Designing a minibinder for a Clostridiaceae GTP pyrophosphokinase

Target sequence: MSLPLFERALALTSVKHAGQKDKGDDHYVMHVIRVMMGVETHEEKIVALLHDLLEDTDMTGEELIELGFKEKTVRQVELLSRKEGEVYMDYIERLAEDHTAIRVKLSDLRDNLRRTRIKEKLSDDDLERLKKYHRAEEYLLEVLHGENRKNEKNMEE

Starting binder: QSLEELFDAFQHGPNLSKEEMKELMEELKKRIDEVFKEHGGIYNPEIEKEIFKFFEELMEDAEKR

Structure prediction before any mutation:
Amino acid sequence: MSLPLFERALALTSVKHAGQKDKGDDHYVMHVIRVMMGVETHEEKIVALLHDLLEDTDMTGEELIELGFKEKTVRQVELLSRKEGEVYMDYIERLAEDHTAIRVKLSDLRDNLRRTRIKEKLSDDDLERLKKYHRAEEYLLEVLHGENRKNEKNMEE
Amino acid sequence: QSLEELFDAFQHGPNLSKEEMKELMEELKKRIDEVFKEHGGIYNPEIEKEIFKFFEELMEDAEKR
Repeated sequence: MSLPLFERALALTSVKHAGQKDKGDDHYVMHVIRVMMGVETHEEKIVALLHDLLEDTDMTGEELIELGFKEKTVRQVELLSRKEGEVYMDYIERLAEDHTAIRVKLSDLRDNLRRTRIKEKLSDDDLERLKKYHRAEEYLLEVLHGENRKNEKNMEE
Repeated sequence: QSLEELFDAFQHGPNLSKEEMKELMEELKKRIDEVFKEHGGIYNPEIEKEIFKFFEELMEDAEKR
């Protein structure tokens, strides 16, 4: 019997990110796992586990489909994958069309913000990354809060 | 208990005792070992070690509270 999709995603991401390190010489897969732990639903967790595969590895969307992941899941991973030459805020605005992508990206941003802030020394590049991440976080939260304020007003009426 | 359910228990179990957290960690380790062995061609024990290290750190943080 094949692995359930969550277990399949975890096993796949652990292999594909094997040996990959971040700037702090930590295993990159640990970032991916922390991002997954920062989201709530089954669908969000699977997308989180897969979210950097298309950007950072040789995986393709077609290969994800062949491995049994849903077309919707693969579409959401594609939204989370920044295109070559894409302006960062254009990328953020593009992924914001999908609420699962928003929630995964917010978890990603929070992990990146946390890891940058705990450094003993912040370079000018670190400060620019923090500014960029905060701008993206604010934008995505406003998209979600706009939806919540609209829903709350309707319920009061 | 599925692997997803075990991760969820760590994520949403703020009232777990030290003993309950240890039991969950042992069950998580067992289930991860099974998943990686059953998946054959994608087994990566290096990443398994890092997952356990992450959860050990999470348990230590909970004890400090």

All structures and effects on binding are computed, and none has been tested experimentally.

1. Problem: What do F7L, F36D and F54L do to the starting binder, the first parent? Solution: Predicted affinity falls, and the parent stays. Binder Phe7 packs against target Phe6, Leu10, Met36 and Met37, binder Phe54 against target Met30 and Arg34, and binder Phe36 grazes target Ala11 and Ser14. The variant has no reliable pose. Losing aromatic surface may be costly, but no single mutation can be blamed.

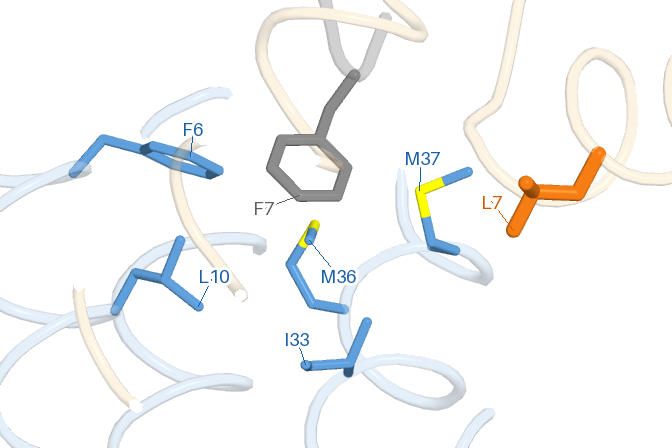
F7L overlaid on the parent's pose near target Phe6, Leu10, Met36 and Met37, with the old side chain gray, the new orange and target residues blue. In every panel, a dashed line is a polar contact in that particular model; the discussion ignores those that don't recur across predictions.

2. Problem: How does V35D, in helix 2, fare? Solution: It is predicted to be deleterious and is dropped. Binder Val35 rests against target Glu7. Aspartate would put like charges together, which may explain why no dependable pose emerges.

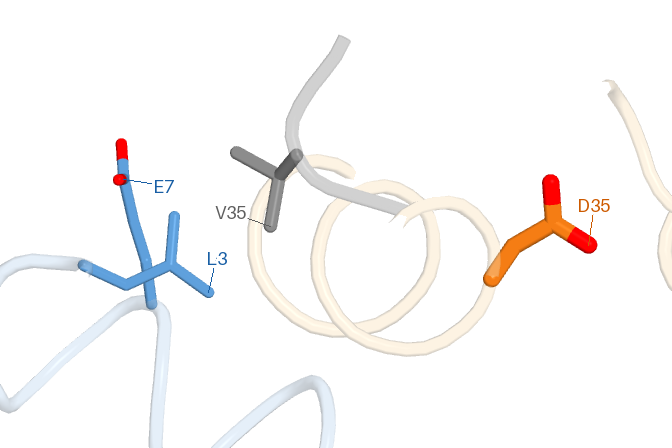
V35D overlaid near target Leu3 and Glu7.

3. Problem: What follows from H12R, in helix 1? Solution: A predicted loss leaves the parent in place. Binder His12 hydrogen-bonds to target Glu40. Arginine could in principle pair with that acid, yet the pose becomes uncertain, perhaps because the longer side chain fits poorly.

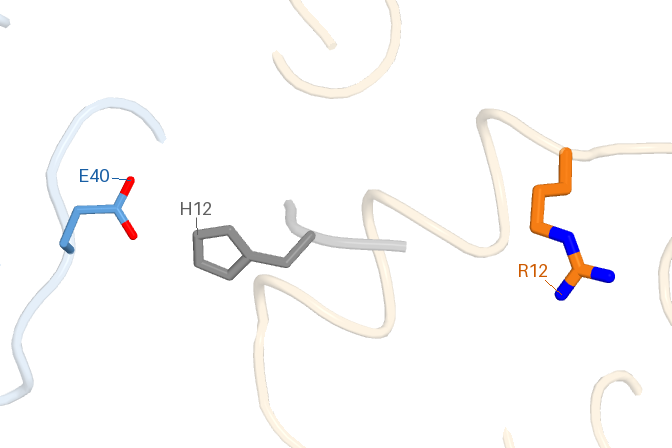
H12R overlaid near target Glu40.

4. Problem: What does Q11K do in the same helix? Solution: Predicted affinity rises, making this the new parent. Like glutamine, binder Lys11 packs on target Met37 and hydrogen-bonds to the backbone of Met37 and Val39. It trades a hydrogen bond to target Lys45 for a salt bridge with target Glu40, while binder Glu4 gains a salt bridge with Lys45. Better charge pairing probably accounts for the gain.

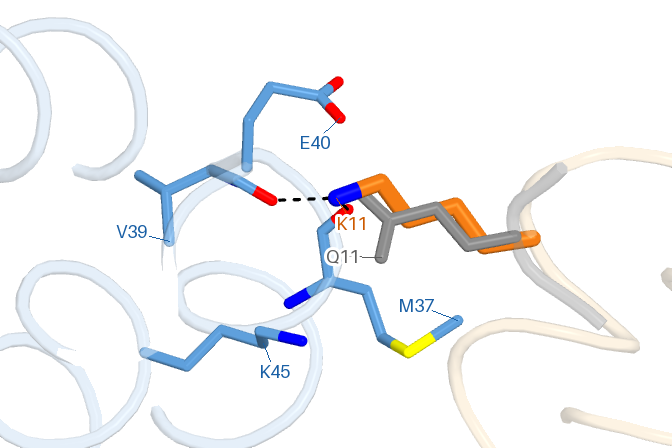
Q11K with target Met37, Val39, Glu40 and Lys45.

5. Problem: How do A9K, I47L and F54Y fare together? Solution: They give a predicted gain, and all are kept. Binder position 9 makes no lasting contact either way. In helix 3, Leu47 adds target Met30 to its existing neighbors, His27 and Val29, while Tyr54 retains the ring's packing on target Met30, Arg34 and Met37. The added packing may help, though its share is unknown.

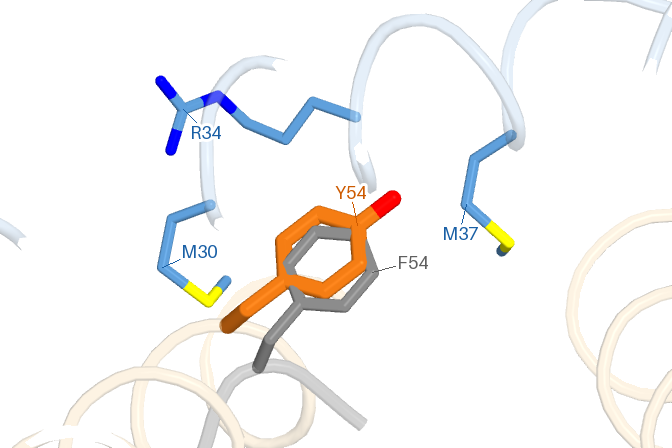
F54Y with target Met30, Arg34 and Met37.

6. Problem: What happens with E4G, F10L and L58F? Solution: Predicted affinity falls sharply, so none is kept. Binder Glu4 packs on target Phe6, hydrogen-bonds to His42 and forms a salt bridge with Lys45, whereas binder Phe10 and Leu58 have little or no target contact. Glycine removes those interactions and can loosen a helix, making it a plausible, unproven cause of the unresolved pose.

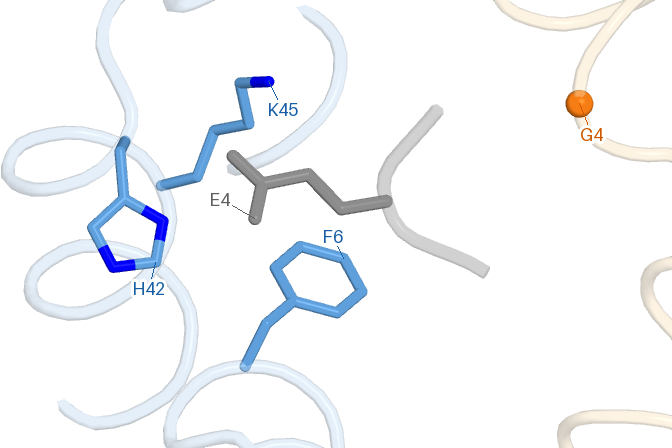
E4G overlaid near target Phe6, His42 and Lys45.

7. Problem: What is the effect of K37R, in helix 2? Solution: It is predicted to be beneficial and joins the parent. Neither lysine nor arginine at binder position 37 steadily touches the target, so the contacts do not explain the gain.

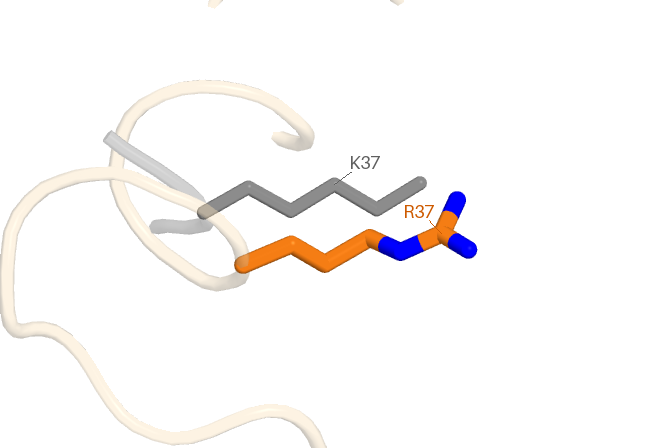
K37R, with no target residue near enough to draw.

8. Problem: How does F10Y, in helix 1, fare? Solution: The predicted loss is large, and the parent stays. Binder Phe10 only brushes target Met37, yet tyrosine leaves no trustworthy pose. The added hydroxyl may be hard to accommodate, but the contacts offer little explanation.

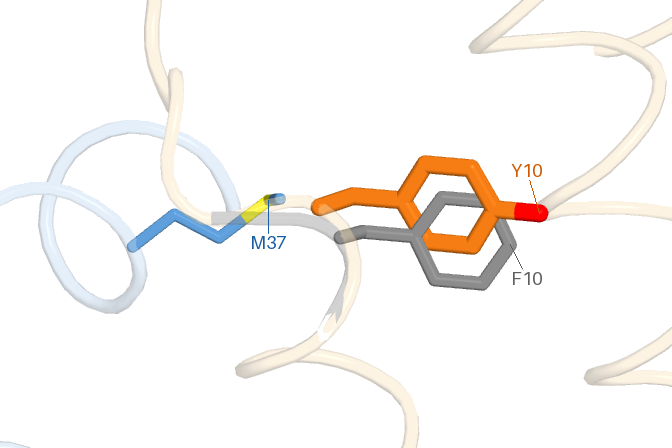
F10Y with target Met37.

9. Problem: What does Y54I do in helix 3? Solution: Predicted affinity falls steeply, and the mutation is discarded. Binder Tyr54 lies across target Met30, Arg34 and Met37. The shorter, branched isoleucine probably cannot cover that surface as a flat ring does, and the binder is no longer placed reliably.

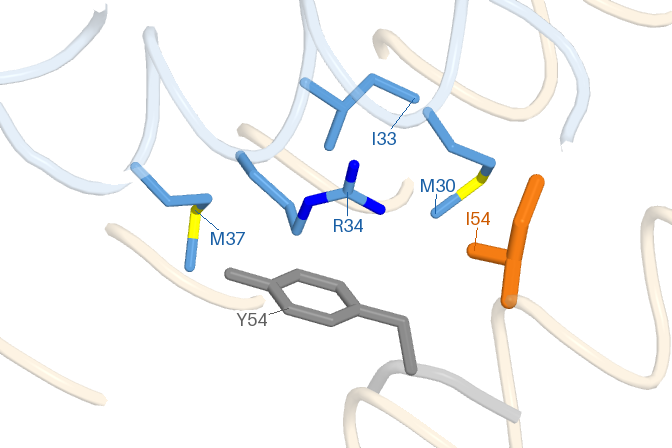
Y54I overlaid near target Met30, Ile33, Arg34 and Met37.

10. Problem: What comes of V35T, G40S and E50M? Solution: The set is predicted to be deleterious and is dropped. Binder Thr35 keeps target Glu7 but loses valine's packing on Leu10 and Ala11. Binder Ser40 loses glycine's faint touch on target Ala11 and Val15, and binder Ile42 loses Val15 too. Binder Met50 removes a like charge near target Asp26 and adds packing on Val29, but the losses around helix 2 may outweigh this.

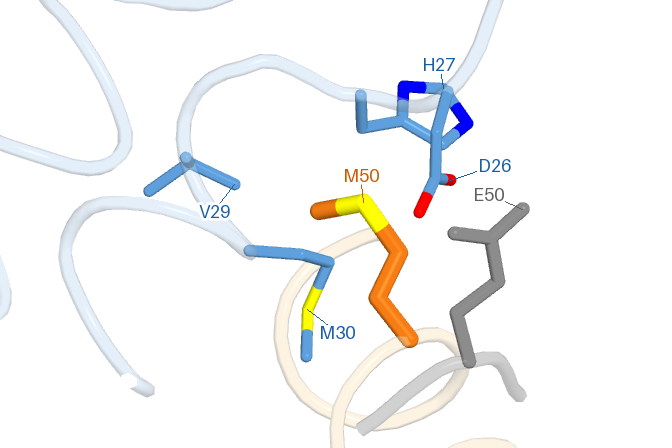
E50M with target Asp26, His27, Val29 and Met30.

11. Problem: How does E4L, in helix 1, fare? Solution: A large predicted loss keeps the parent unchanged. Leucine offers packing surface but cannot reproduce binder Glu4's hydrogen bond to target His42 or salt bridge with Lys45. No credible pose remains, suggesting that these polar interactions help anchor the helix.

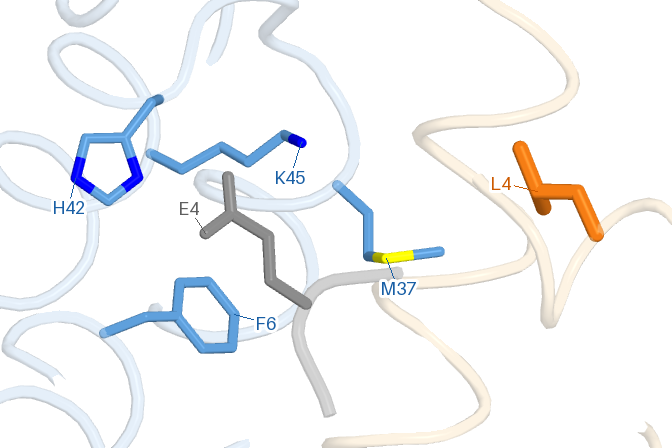
E4L overlaid near target Phe6, Met37, His42 and Lys45.

12. Problem: What do F7L, F10Y and I32L do together? Solution: Predicted affinity falls markedly, and all are rejected. Binder Phe7 covers target Phe6, Met36 and Met37, while binder Phe10 and Ile32 merely graze target Met37 and Leu10, respectively. The pose is again uncertain. F10Y alone gives a large predicted loss, so this says little about the other mutations.

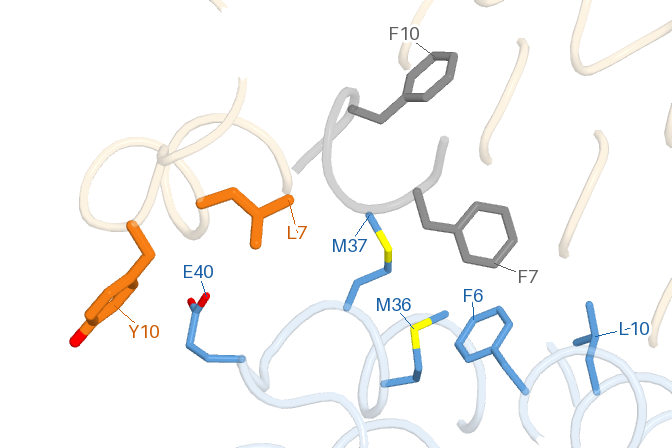
F7L and F10Y overlaid near target Phe6, Leu10, Met36, Met37 and Glu40.

13. Problem: What is the effect of E50S, in helix 3? Solution: Predicted affinity rises, and the variant becomes the parent. Binder Glu50 packs on target His27 and Met30 but sits near the negatively charged Asp26. Serine keeps only Met30, and binder Tyr54 now also reaches target Ile33. Relief of repulsion and closer seating of the helix may both contribute.

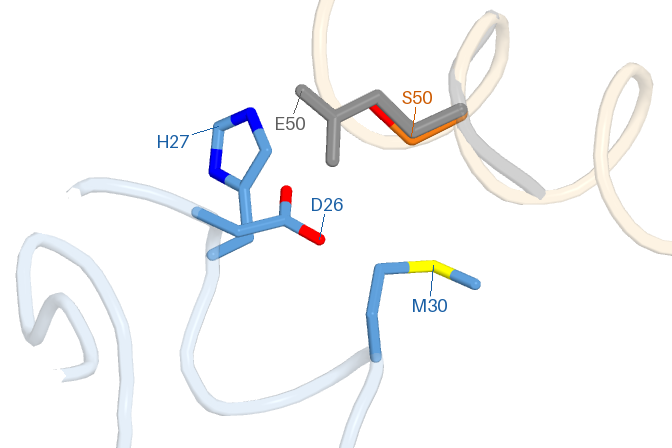
E50S with target Asp26, His27 and Met30.

14. Problem: What follows from R31Y, in helix 2? Solution: It is predicted to be strongly deleterious and is not kept. Binder Arg31 forms a salt bridge with target Glu7. Neutral tyrosine cannot supply that pairing, a likely reason that the model finds no firm pose.

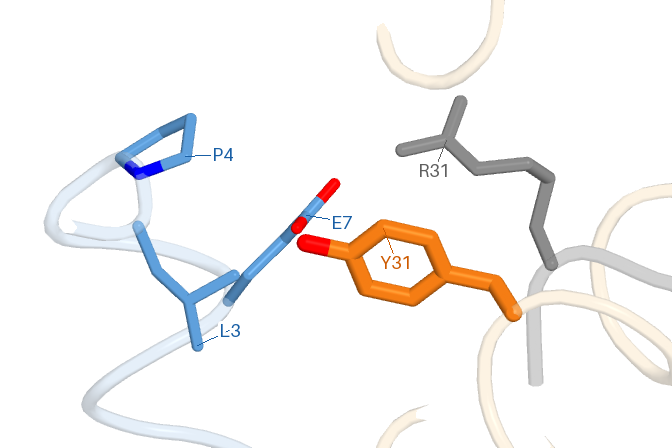
R31Y overlaid near target Leu3, Pro4 and Glu7.

15. Problem: How does L3F, early in helix 1, fare? Solution: The parent stays, as the predicted loss is large. Binder Leu3 packs on target Phe6 and Glu7, and phenylalanine keeps both while adding Leu10. These contacts do not explain the loss, though the bulkier ring may strain the fit.

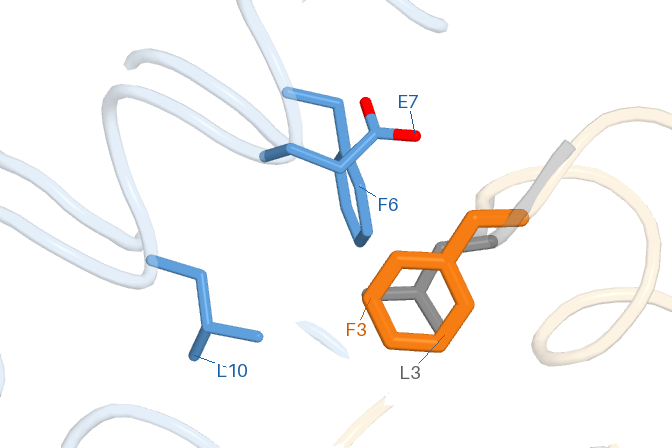
L3F with target Phe6, Glu7 and Leu10.

16. Problem: What happens with E4H, E46H and Y54F? Solution: Predicted affinity falls heavily, so none carries forward. Binder Glu46 only skims target His27, and phenylalanine preserves the ring that binder Tyr54 lays on target Met30, Ile33, Arg34 and Met37. Histidine at binder position 4 cannot form the salt bridge with target Lys45, making it the leading suspect for the undetermined pose.

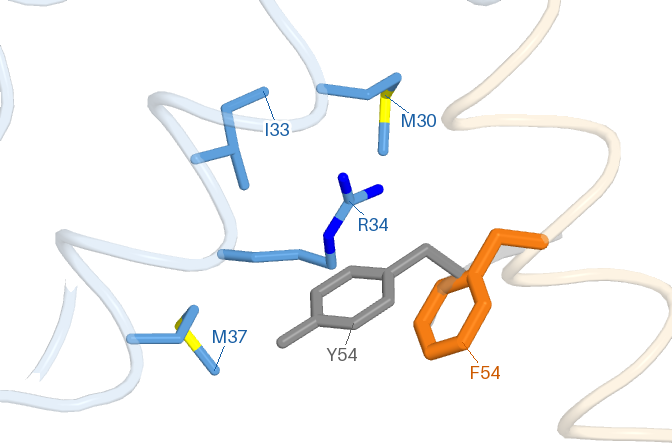
Y54F overlaid near target Met30, Ile33, Arg34 and Met37.

17. Problem: How do E4Q, F7S and L47A fare? Solution: They bring a large predicted loss and are discarded. The binder gives up Glu4's charge beside target Lys45, Phe7's ring against target Phe6, Met36 and Met37, and Leu47's bulk against target His27, Val29 and Met30. Any of these could explain the lack of a convincing pose.

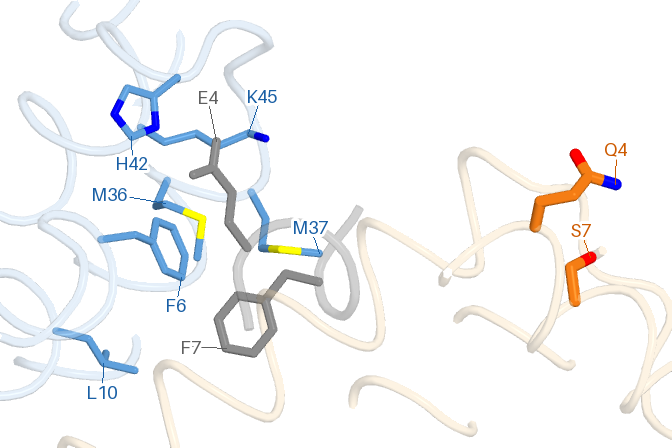
E4Q and F7S overlaid near target Phe6, Leu10, Met36, Met37, His42 and Lys45.

18. Problem: What do F10V, D33R and G40A do together? Solution: They are predicted to be beneficial and enter the parent. Binder Val10 loses a marginal touch on target Met37, and binder position 33 still has no steady contact. Binder Ala40 packs on target Ala11, which glycine only grazed, and binder Phe55 gains target Ile33, although binder Ile42 and Leu47 lose some contacts. Alanine's methyl group may help, but it is not tested alone.

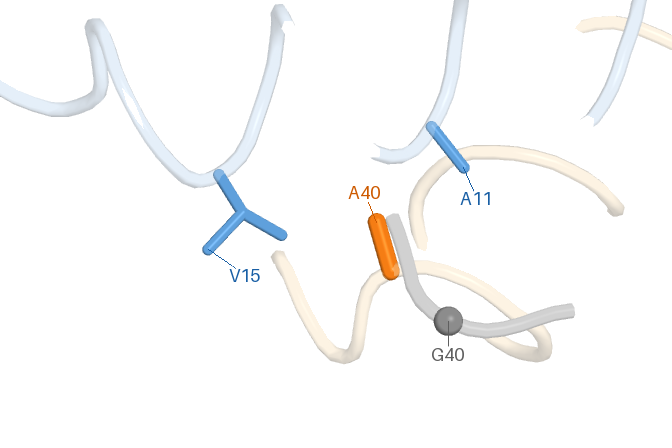
G40A with target Ala11 and Val15.

19. Problem: What does Y54F do alone? Solution: It is predicted to be neutral, and the parent keeps tyrosine. Either ring at binder position 54 packs on target Met30, Ile33, Arg34 and Met37, so the hydroxyl appears dispensable. This suggests that the other mutations drive the outcomes of trials 5 and 16.

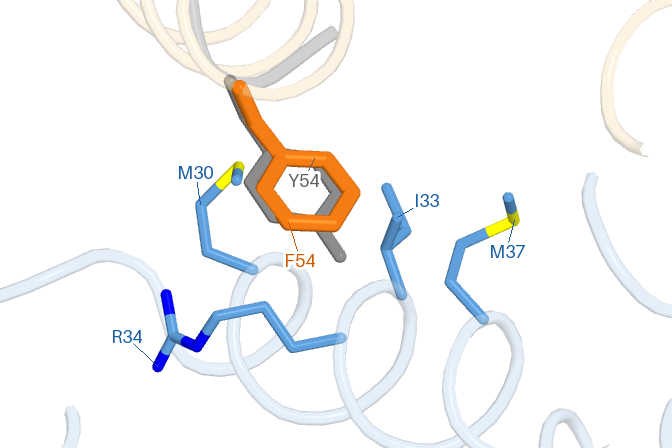
Y54F with target Met30, Ile33, Arg34 and Met37.

The best design comes from trial 18 and carries A9K, F10V, Q11K, D33R, K37R, G40A, I47L, E50S and F54Y. Its modeled interface is confident, and its predicted affinity is far above that of the start.

Final binder: QSLEELFDKVKHGPNLSKEEMKELMEELKKRIREVFREHAGIYNPELEKSIFKYFEELMEDAEKR

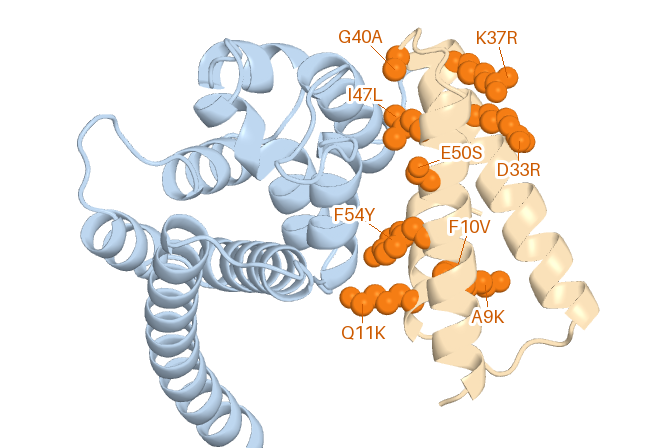
The final complex, with the target pale blue, the binder pale orange and side chains that differ from the start as orange spheres.

The predictions favor a nonpolar core edged by matched charges. An aromatic ring at binder position 54, tyrosine or phenylalanine, covers target Met30, Ile33, Arg34 and Met37. Binder Phe7, Leu47, Ile51 and Phe55 extend this packing, while Val35 and Ala40 fit against target Ala11, though only Val35 among these is varied alone. Around the core, binder Glu4 and Asp8 pair with target Lys45, binder Lys11 and His12 with target Glu40, and binder Arg31 with target Glu7. A small, neutral residue suits binder position 50.

The predictions disfavor acids near target Glu7 or Asp26, removing the charge at binder position 4 or 31, and losing the ring at 54. They also warn against phenylalanine at binder position 3, tyrosine at 10 and arginine at 12.